Ranking minibinder variants against a Bacillota Nudix hydrolase domain protein

The target is a Nudix hydrolase domain-containing protein from Bacillota.

Target sequence: MKCRIFPLNTLEKYKFVVILSVYKEKIMLSRHKQRTTWETQGGHIENGETPKEAAERELYEESGAVKYQIKPAFDYWAGEGEDGANGMVFVARIEEIGTLPESEMKEVSFFEHLPENLTYPDITPVLFQKALVSSLI

Starting binder: REARREFLRQLVKAAEKEDEAFFKDPNFTPDQKELVSKVAFAVKVFGIKSWKELAELLYEAMQ

Predicted complex (target, then binder):
Amino acid sequence: MKCRIFPLNTLEKYKFVVILSVYKEKIMLSRHKQRTTWETQGGHIENGETPKEAAERELYEESGAVKYQIKPAFDYWAGEGEDGANGMVFVARIEEIGTLPESEMKEVSFFEHLPENLTYPDITPVLFQKALVSSLI
Amino acid sequence: REARREFLRQLVKAAEKEDEAFFKDPNFTPDQKELVSKVAFAVKVFGIKSWKELAELLYEAMQ
């Protein structure tokens, strides 16, 4: 599995969105009900959605977040060889979390540092590194 | 923008010298204090434990 980072709006035909979420100075991650690993909120962009519309929908569906500041940050590609897809990464500062709606996610948790048991260990750390390092300039 | 890059260069040098006092300077401007807090957050997120690792993070930010 490879991950490549690009400046925002460099790629086309986005298939996925990812939201890098922070709540009260901790990383907010979600756990799929059939997994023991943690992942960022995100998923496929549906027909008729902009990337931002998809990001807000996925953030709510996978975490229950109801008040937040969100913005697009950069593009990424993830895949194996020629089989891959483009996505857009958002960063979100979460202000208020409601009830987790019924979805594929079982729970949400908050981490001071990235856990070792990530669903996508070759992707998630790369995205956080780009986001946090870029914020310093 | 240029001021922020210059301050980052100063933070890199302080990390290489293990100059803890520089990082805690009470006379930093609000913008400098904000940048230091962002560095602290990144250090926490990635579990950075050494001055060498800190310098490497800051070098990457300047790329």

All structures here, and all verdicts on whether a change helps, hurts or preserves binding, are computed rather than measured.

The first step, E60Q in the binder, ranks about the same as the starting design. This helix 4 residue hydrogen bonds to target Q129 as either glutamate or glutamine, so its negative charge appears unnecessary. The starting design remains the parent, meaning the best design so far, on which the next replacement is made.

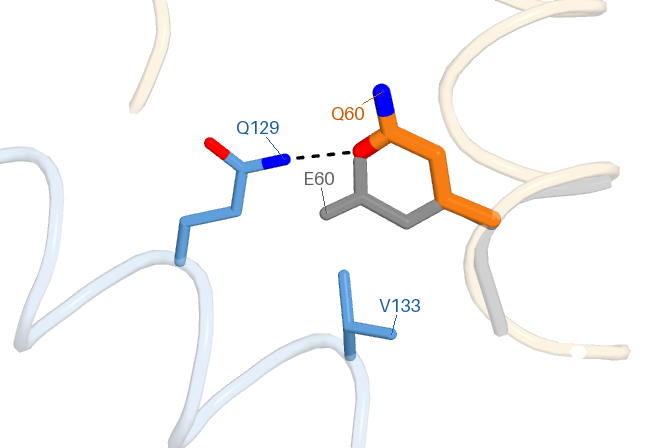
Binder E60Q near target Q129 and V133, with the old side chain gray, the new one orange and target residues blue. Dashes in these pictures mark polar contacts in a single prediction; only those that persist from model to model count as bonds in the text.

With G47Q, computed binding goes up. The glycine, in the loop after binder helix 3, only grazes target H113, whereas glutamine lies against that histidine and hydrogen bonds to it. A side chain with enough reach and a polar tip probably explains the gain, though binder E60 also picks up contact with target V133. This variant becomes the parent.

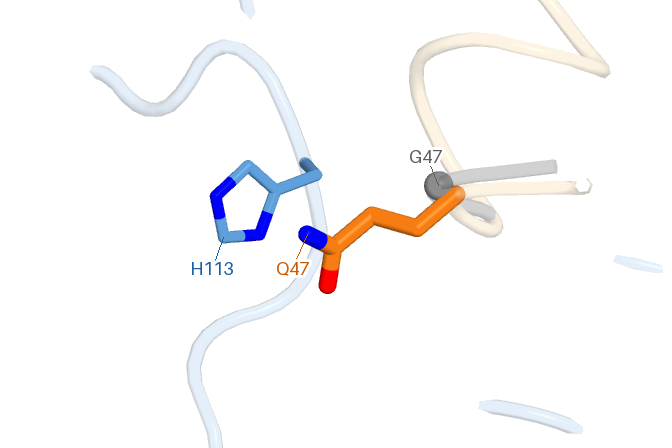
Binder G47Q beside target H113.

The pair R4W/K38L ranks far worse and is dropped. In the parent, R4 on helix 1 rests against target L136 and I137, while K38 on helix 3 touches target S135 and hydrogen bonds to its backbone. The variant cannot be placed reliably on the target. A leucine side chain cannot make that bond, and tryptophan may be too bulky, but their effects cannot be separated.

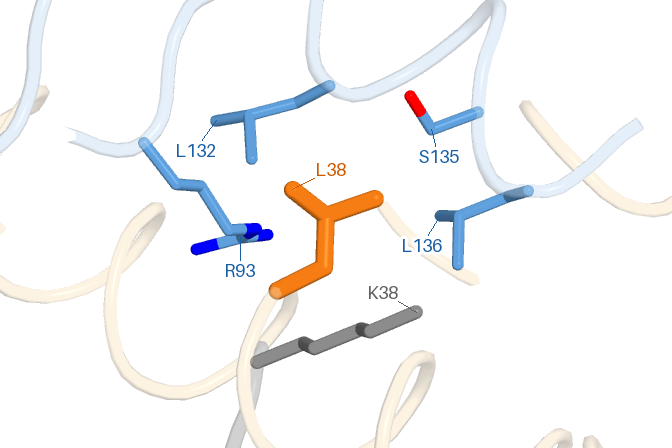
Binder K38L with target R93, L132, S135 and L136.

L8Y is expected to reduce affinity. Both side chains reach from binder helix 1 to target L136, but the surroundings shift: binder R4 loses target I137, and target V133 trades its contact with binder E60 for one with binder A61. The larger ring may be nudging the helices out of position. The parent keeps L8.

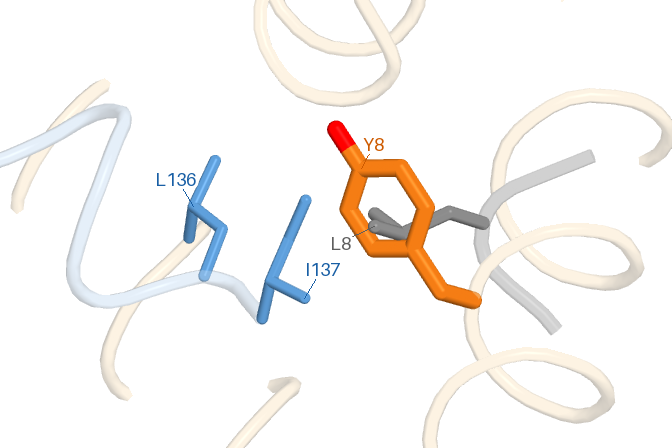
Binder L8Y next to target L136 and I137.

Q47T makes the modelled interaction much weaker. Glutamine packs against and hydrogen bonds to target H113, while the threonine variant has no dependable bound structure. Losing that bond seems an incomplete explanation, since glycine manages without it. Threonine branches close to the backbone and may distort a loop that accommodates both glycine and glutamine. Q47 stays.

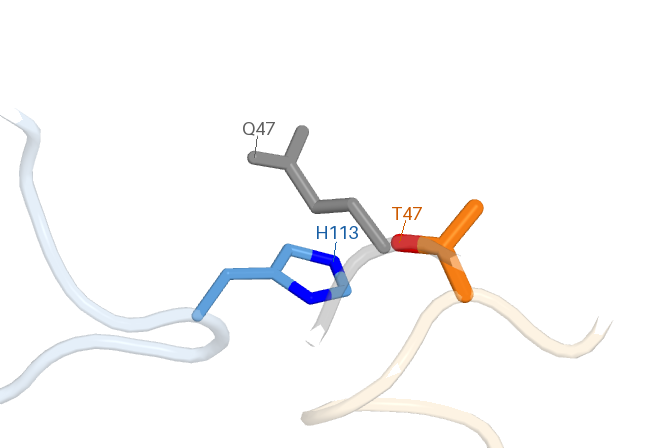
Binder Q47T alongside target H113.

Computed binding goes down sharply with L57Q, so the parent is unchanged. The leucine on binder helix 4 sits against target V133, and with glutamine the binding arrangement becomes uncertain. A likely cause is that an amide gives up favorable contact with water here and gets no hydrogen bond from the valine side chain in return.

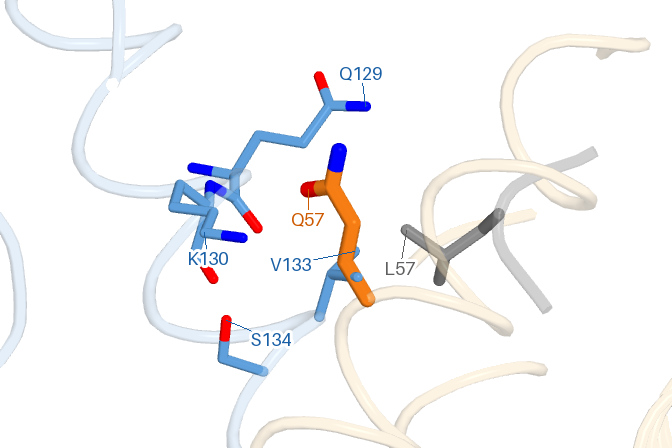
Binder L57Q, laid onto the parent's pose, with target Q129, K130, V133 and S134.

The next step, F46W, ranks worse and is not kept. At the end of binder helix 3, phenylalanine fits among target L114, F128, Q129 and L132. Tryptophan is also largely nonpolar, which suggests its size is the trouble, although the modelled complex is too uncertain to show a particular clash.

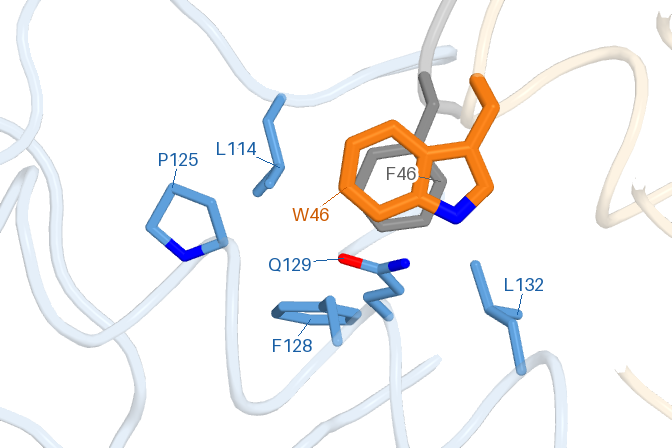
Binder F46W among target L114, P125, F128, Q129 and L132.

K44A/F46A is predicted to be severely damaging. Binder K44, on helix 3, normally hydrogen bonds to the backbone of target E25 and leans on target E112, while F46 occupies the mostly hydrophobic site around target F128. Alanines are probably too short for either job, and no trustworthy complex emerges. The share due to each replacement is unknown, and both are discarded.

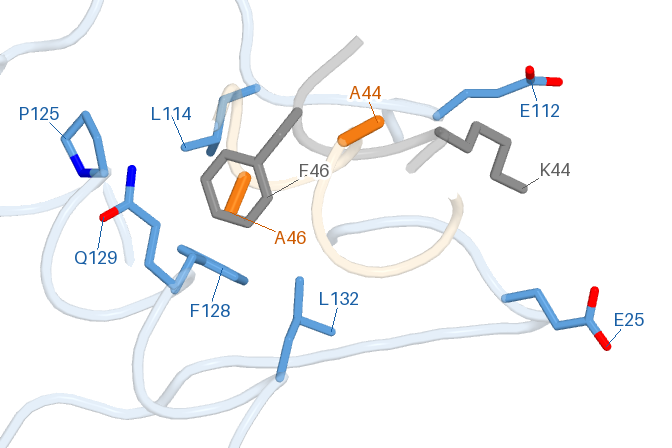
Binder K44A/F46A with target E25, E112, L114, P125, F128, Q129 and L132.

R4Q/F46N ranks far below the parent, which stays in place. It changes the arginine lying against target L136 and I137 and removes the ring facing target L114, F128, Q129 and L132, leaving the binder without a well-defined placement. A small polar asparagine looks poorly matched to those mostly greasy neighbors, but R4Q could contribute too.

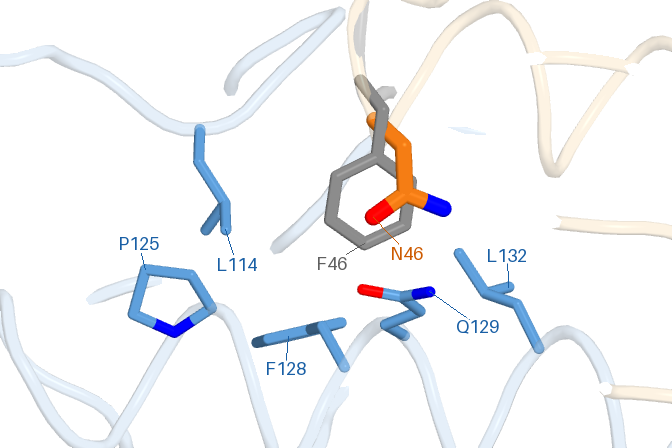
Binder F46N with target L114, P125, F128, Q129 and L132.

The modelled interaction gets stronger with R1S/K44R, and both replacements carry forward. At the binder's N terminus, R1 only brushes target I137, and serine makes no lasting contact. R44 keeps the lysine's hydrogen bond to the target E25 backbone and its packing against target E112, then adds a bond to the E112 backbone. Arginine's broad guanidinium group suits such bridging between loops and is the plausible source of the gain, though it is not tested alone.

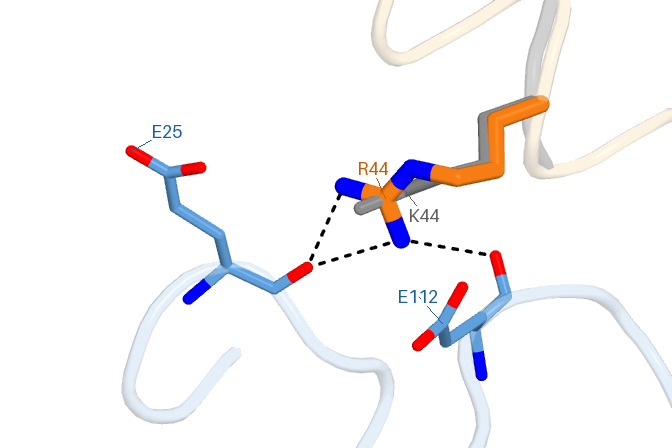
Binder K44R with target E25 and E112.

E60L is predicted to be tolerated, with no real change in rank. Leucine keeps the contact with target V133 but gives up the hydrogen bond to target Q129. Binder R4 and L57 also lose touch with target I137 and V133, respectively. These contacts seem either minor or compensated by the leucine. The parent retains E60.

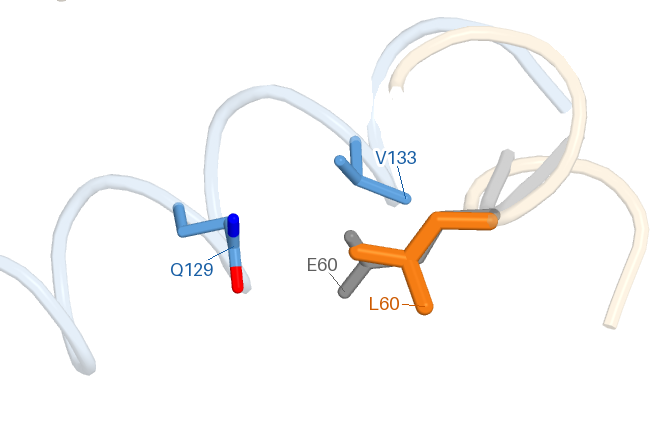
Binder E60L near target Q129 and V133.

Q10K/E60K leaves computed binding about level and is not adopted. Position 10, on binder helix 1, has no persistent target contact before or after. K60 only skims target Q129 and V133, losing the glutamate's hydrogen bond, while binder R4 gains one to the target S135 backbone. Even charge reversal at position 60 appears acceptable, at least in this pairing.

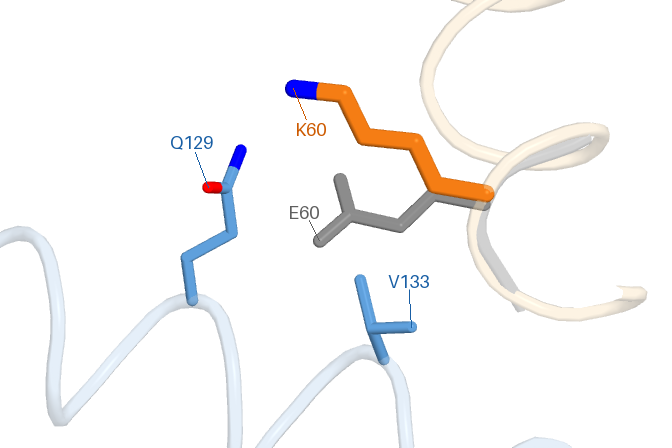
Binder E60K near target Q129 and V133.

K38E/L57Y is expected to reduce affinity greatly, and the parent stands. Glutamate cannot donate the lysine's hydrogen bond to the target S135 backbone and hardly reaches S135 or L136, while Y57 still meets target V133. Binder V39 loses target L136, and binder R44 leaves target E112 and forms a salt bridge with target E25. An acid near backbone carbonyls could be unfavorable, but so could the tyrosine.

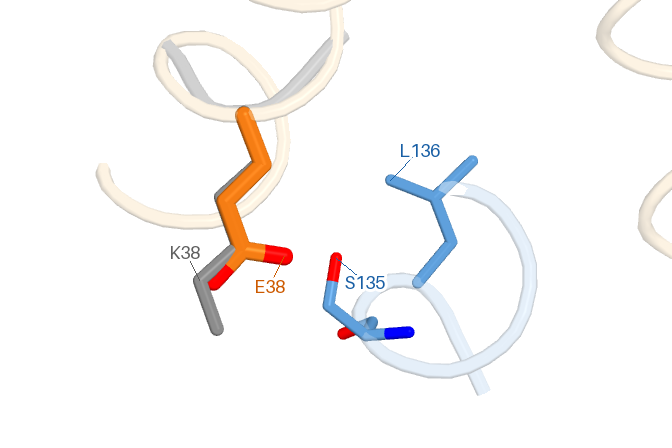
Binder K38E beside target S135 and L136.

L57F ranks about even with the parent, so L57 stays. The ring extends the leucine's contact with target V133 to L132 and L136, while binder R44 again swaps target E112 for a salt bridge with target E25. Broader contact evidently need not improve the ranking. This also suggests that the previous loss comes from K38E or the tyrosine hydroxyl, rather than from an aromatic ring or the R44 shift alone.

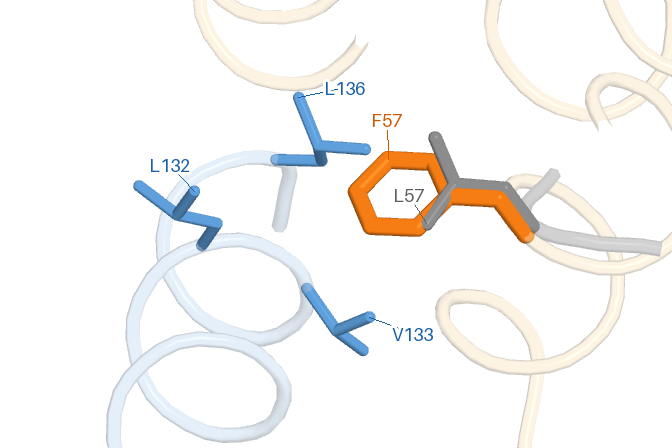
Binder L57F with target L132, V133 and L136.

With L8M/F46H, the modelled interaction gets far weaker, and neither replacement is kept. Methionine preserves the contact with target L136. Histidine still touches target F128 and Q129 and even hydrogen bonds to the Q129 backbone, but it loses target L114 and L132. A polar bond may be poor compensation for hydrophobic packing here, although a cost from L8M cannot be excluded.

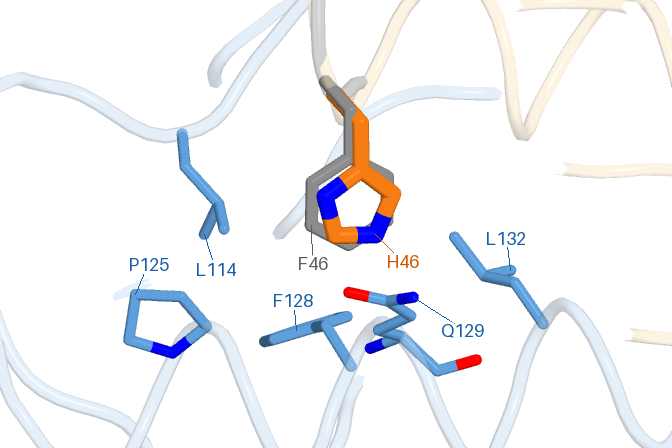
Binder F46H among target L114, P125, F128, Q129 and L132.

F46Y sends computed binding steeply down and is rejected. It adds only a hydroxyl to the ring that sits against target L114, F128, Q129 and L132, yet the binder no longer settles convincingly on the target. Presumably the site lacks room for the extra length, or offers no partner for a buried polar group.

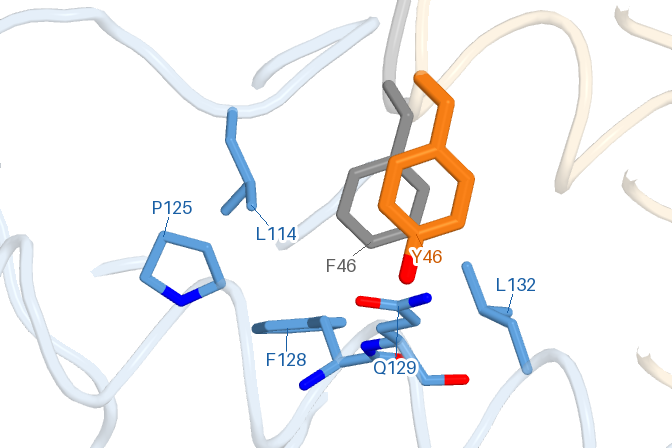
Binder F46Y with target L114, P125, F128, Q129 and L132.

F41N/E60I is predicted to be highly damaging, leaving the parent as it is. F41 on binder helix 3 covers target V22, E25 and L132, and E60 meets target Q129 and V133. The variant's own contacts cannot be trusted. Since position 60 has accepted several other side chains, loss of the F41 ring is the likelier cause, though isoleucine is not tested separately.

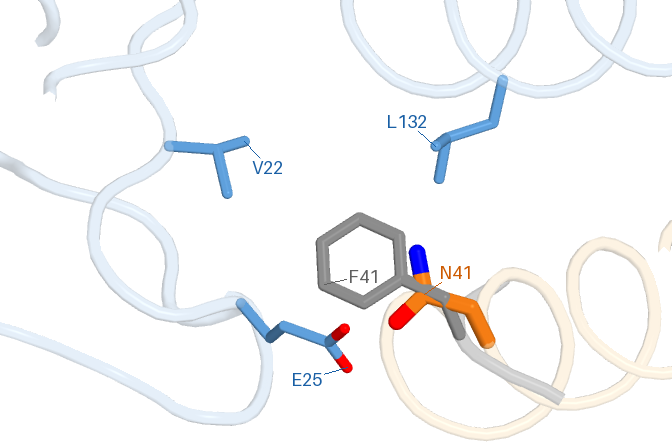
Binder F41N with target V22, E25 and L132.

A61E ranks much worse and is set aside. The alanine on binder helix 4 tucks against target L136, whereas glutamate contacts target V133, which binder E60 then loses. Binder R4 gains hydrogen bonds to the target S135 and L136 backbone, and binder L8 reaches target I137. Those additions apparently cannot offset putting a larger, charged group against a hydrophobic surface.

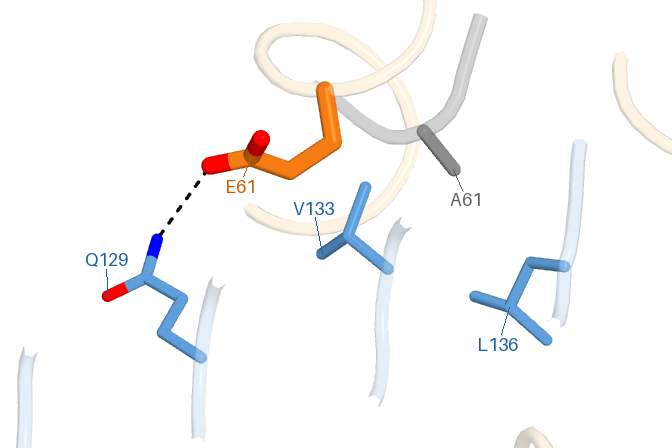
Binder A61E near target Q129, V133 and L136.

F46L is expected to enhance affinity greatly, and it becomes the parent. Leucine keeps the contacts with target F128, Q129 and L132. Neither it nor binder V45 now packs against target L114, while binder L57 gains contact with target Q129. A smaller side chain that stays fully hydrophobic may let the binder seat better against the target helix, but the contacts alone do not explain so large a gain.

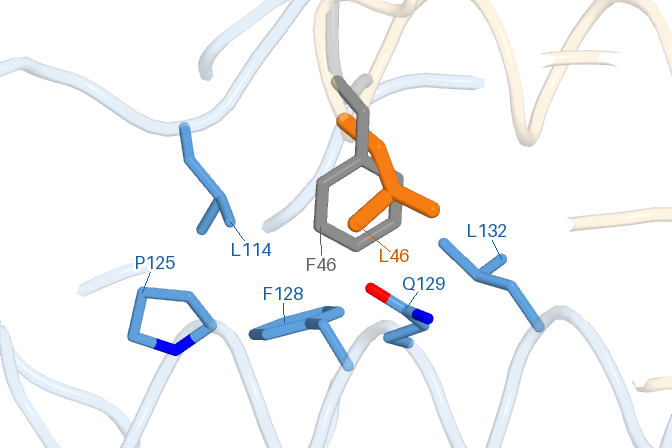
Binder F46L among target L114, P125, F128, Q129 and L132.

The best design overall carries R1S/K44R/F46L/G47Q. It ranks far better than the start, and its interface is predicted with confidence.

Final binder: SEARREFLRQLVKAAEKEDEAFFKDPNFTPDQKELVSKVAFAVRVLQIKSWKELAELLYEAMQ

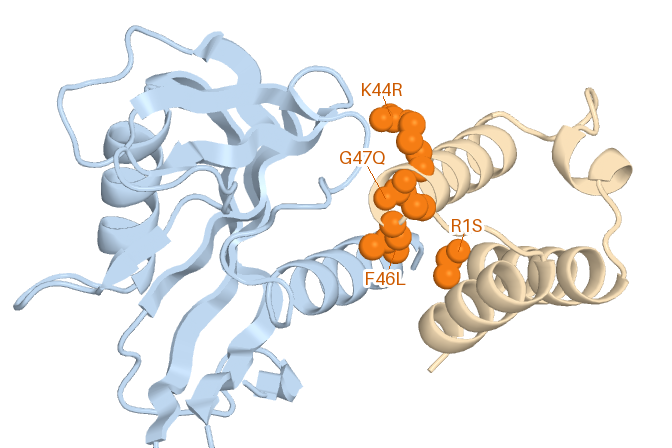
The whole final complex, with the target pale blue, the binder pale orange and side chains that differ from the start as orange spheres.

For this target, the predictions favor a hydrophobic face laid against the helix bearing target F128, Q129, L132, V133 and L136. Binder helix 3 supplies most of it through L35, V39, F41, A42, V45 and L46, supported by L8, L57 and A61. Among the residues tried, position 46 does best with leucine, position 57 accepts leucine or phenylalanine, position 8 prefers leucine to tyrosine, and position 61 prefers alanine to glutamate. Binder L35, V39, A42 and V45 are never varied, so their roles rest on modelled contacts alone.

Around that face, the predictions favor long side chains that can hydrogen bond: glutamine at 47 for target H113, probably arginine at 44 for the backbone of target E25 and E112, and probably lysine at 38 for the backbone of target S135. In the final model, binder R44 also forms a salt bridge with target E112, and binder V45 shares a backbone hydrogen bond with target L114. Binder position 60 is permissive. The predictions argue against larger or more polar side chains at 46, threonine at 47, glutamine at 57 and an acid at 61, and, from paired replacements only, against giving up K38 or F41.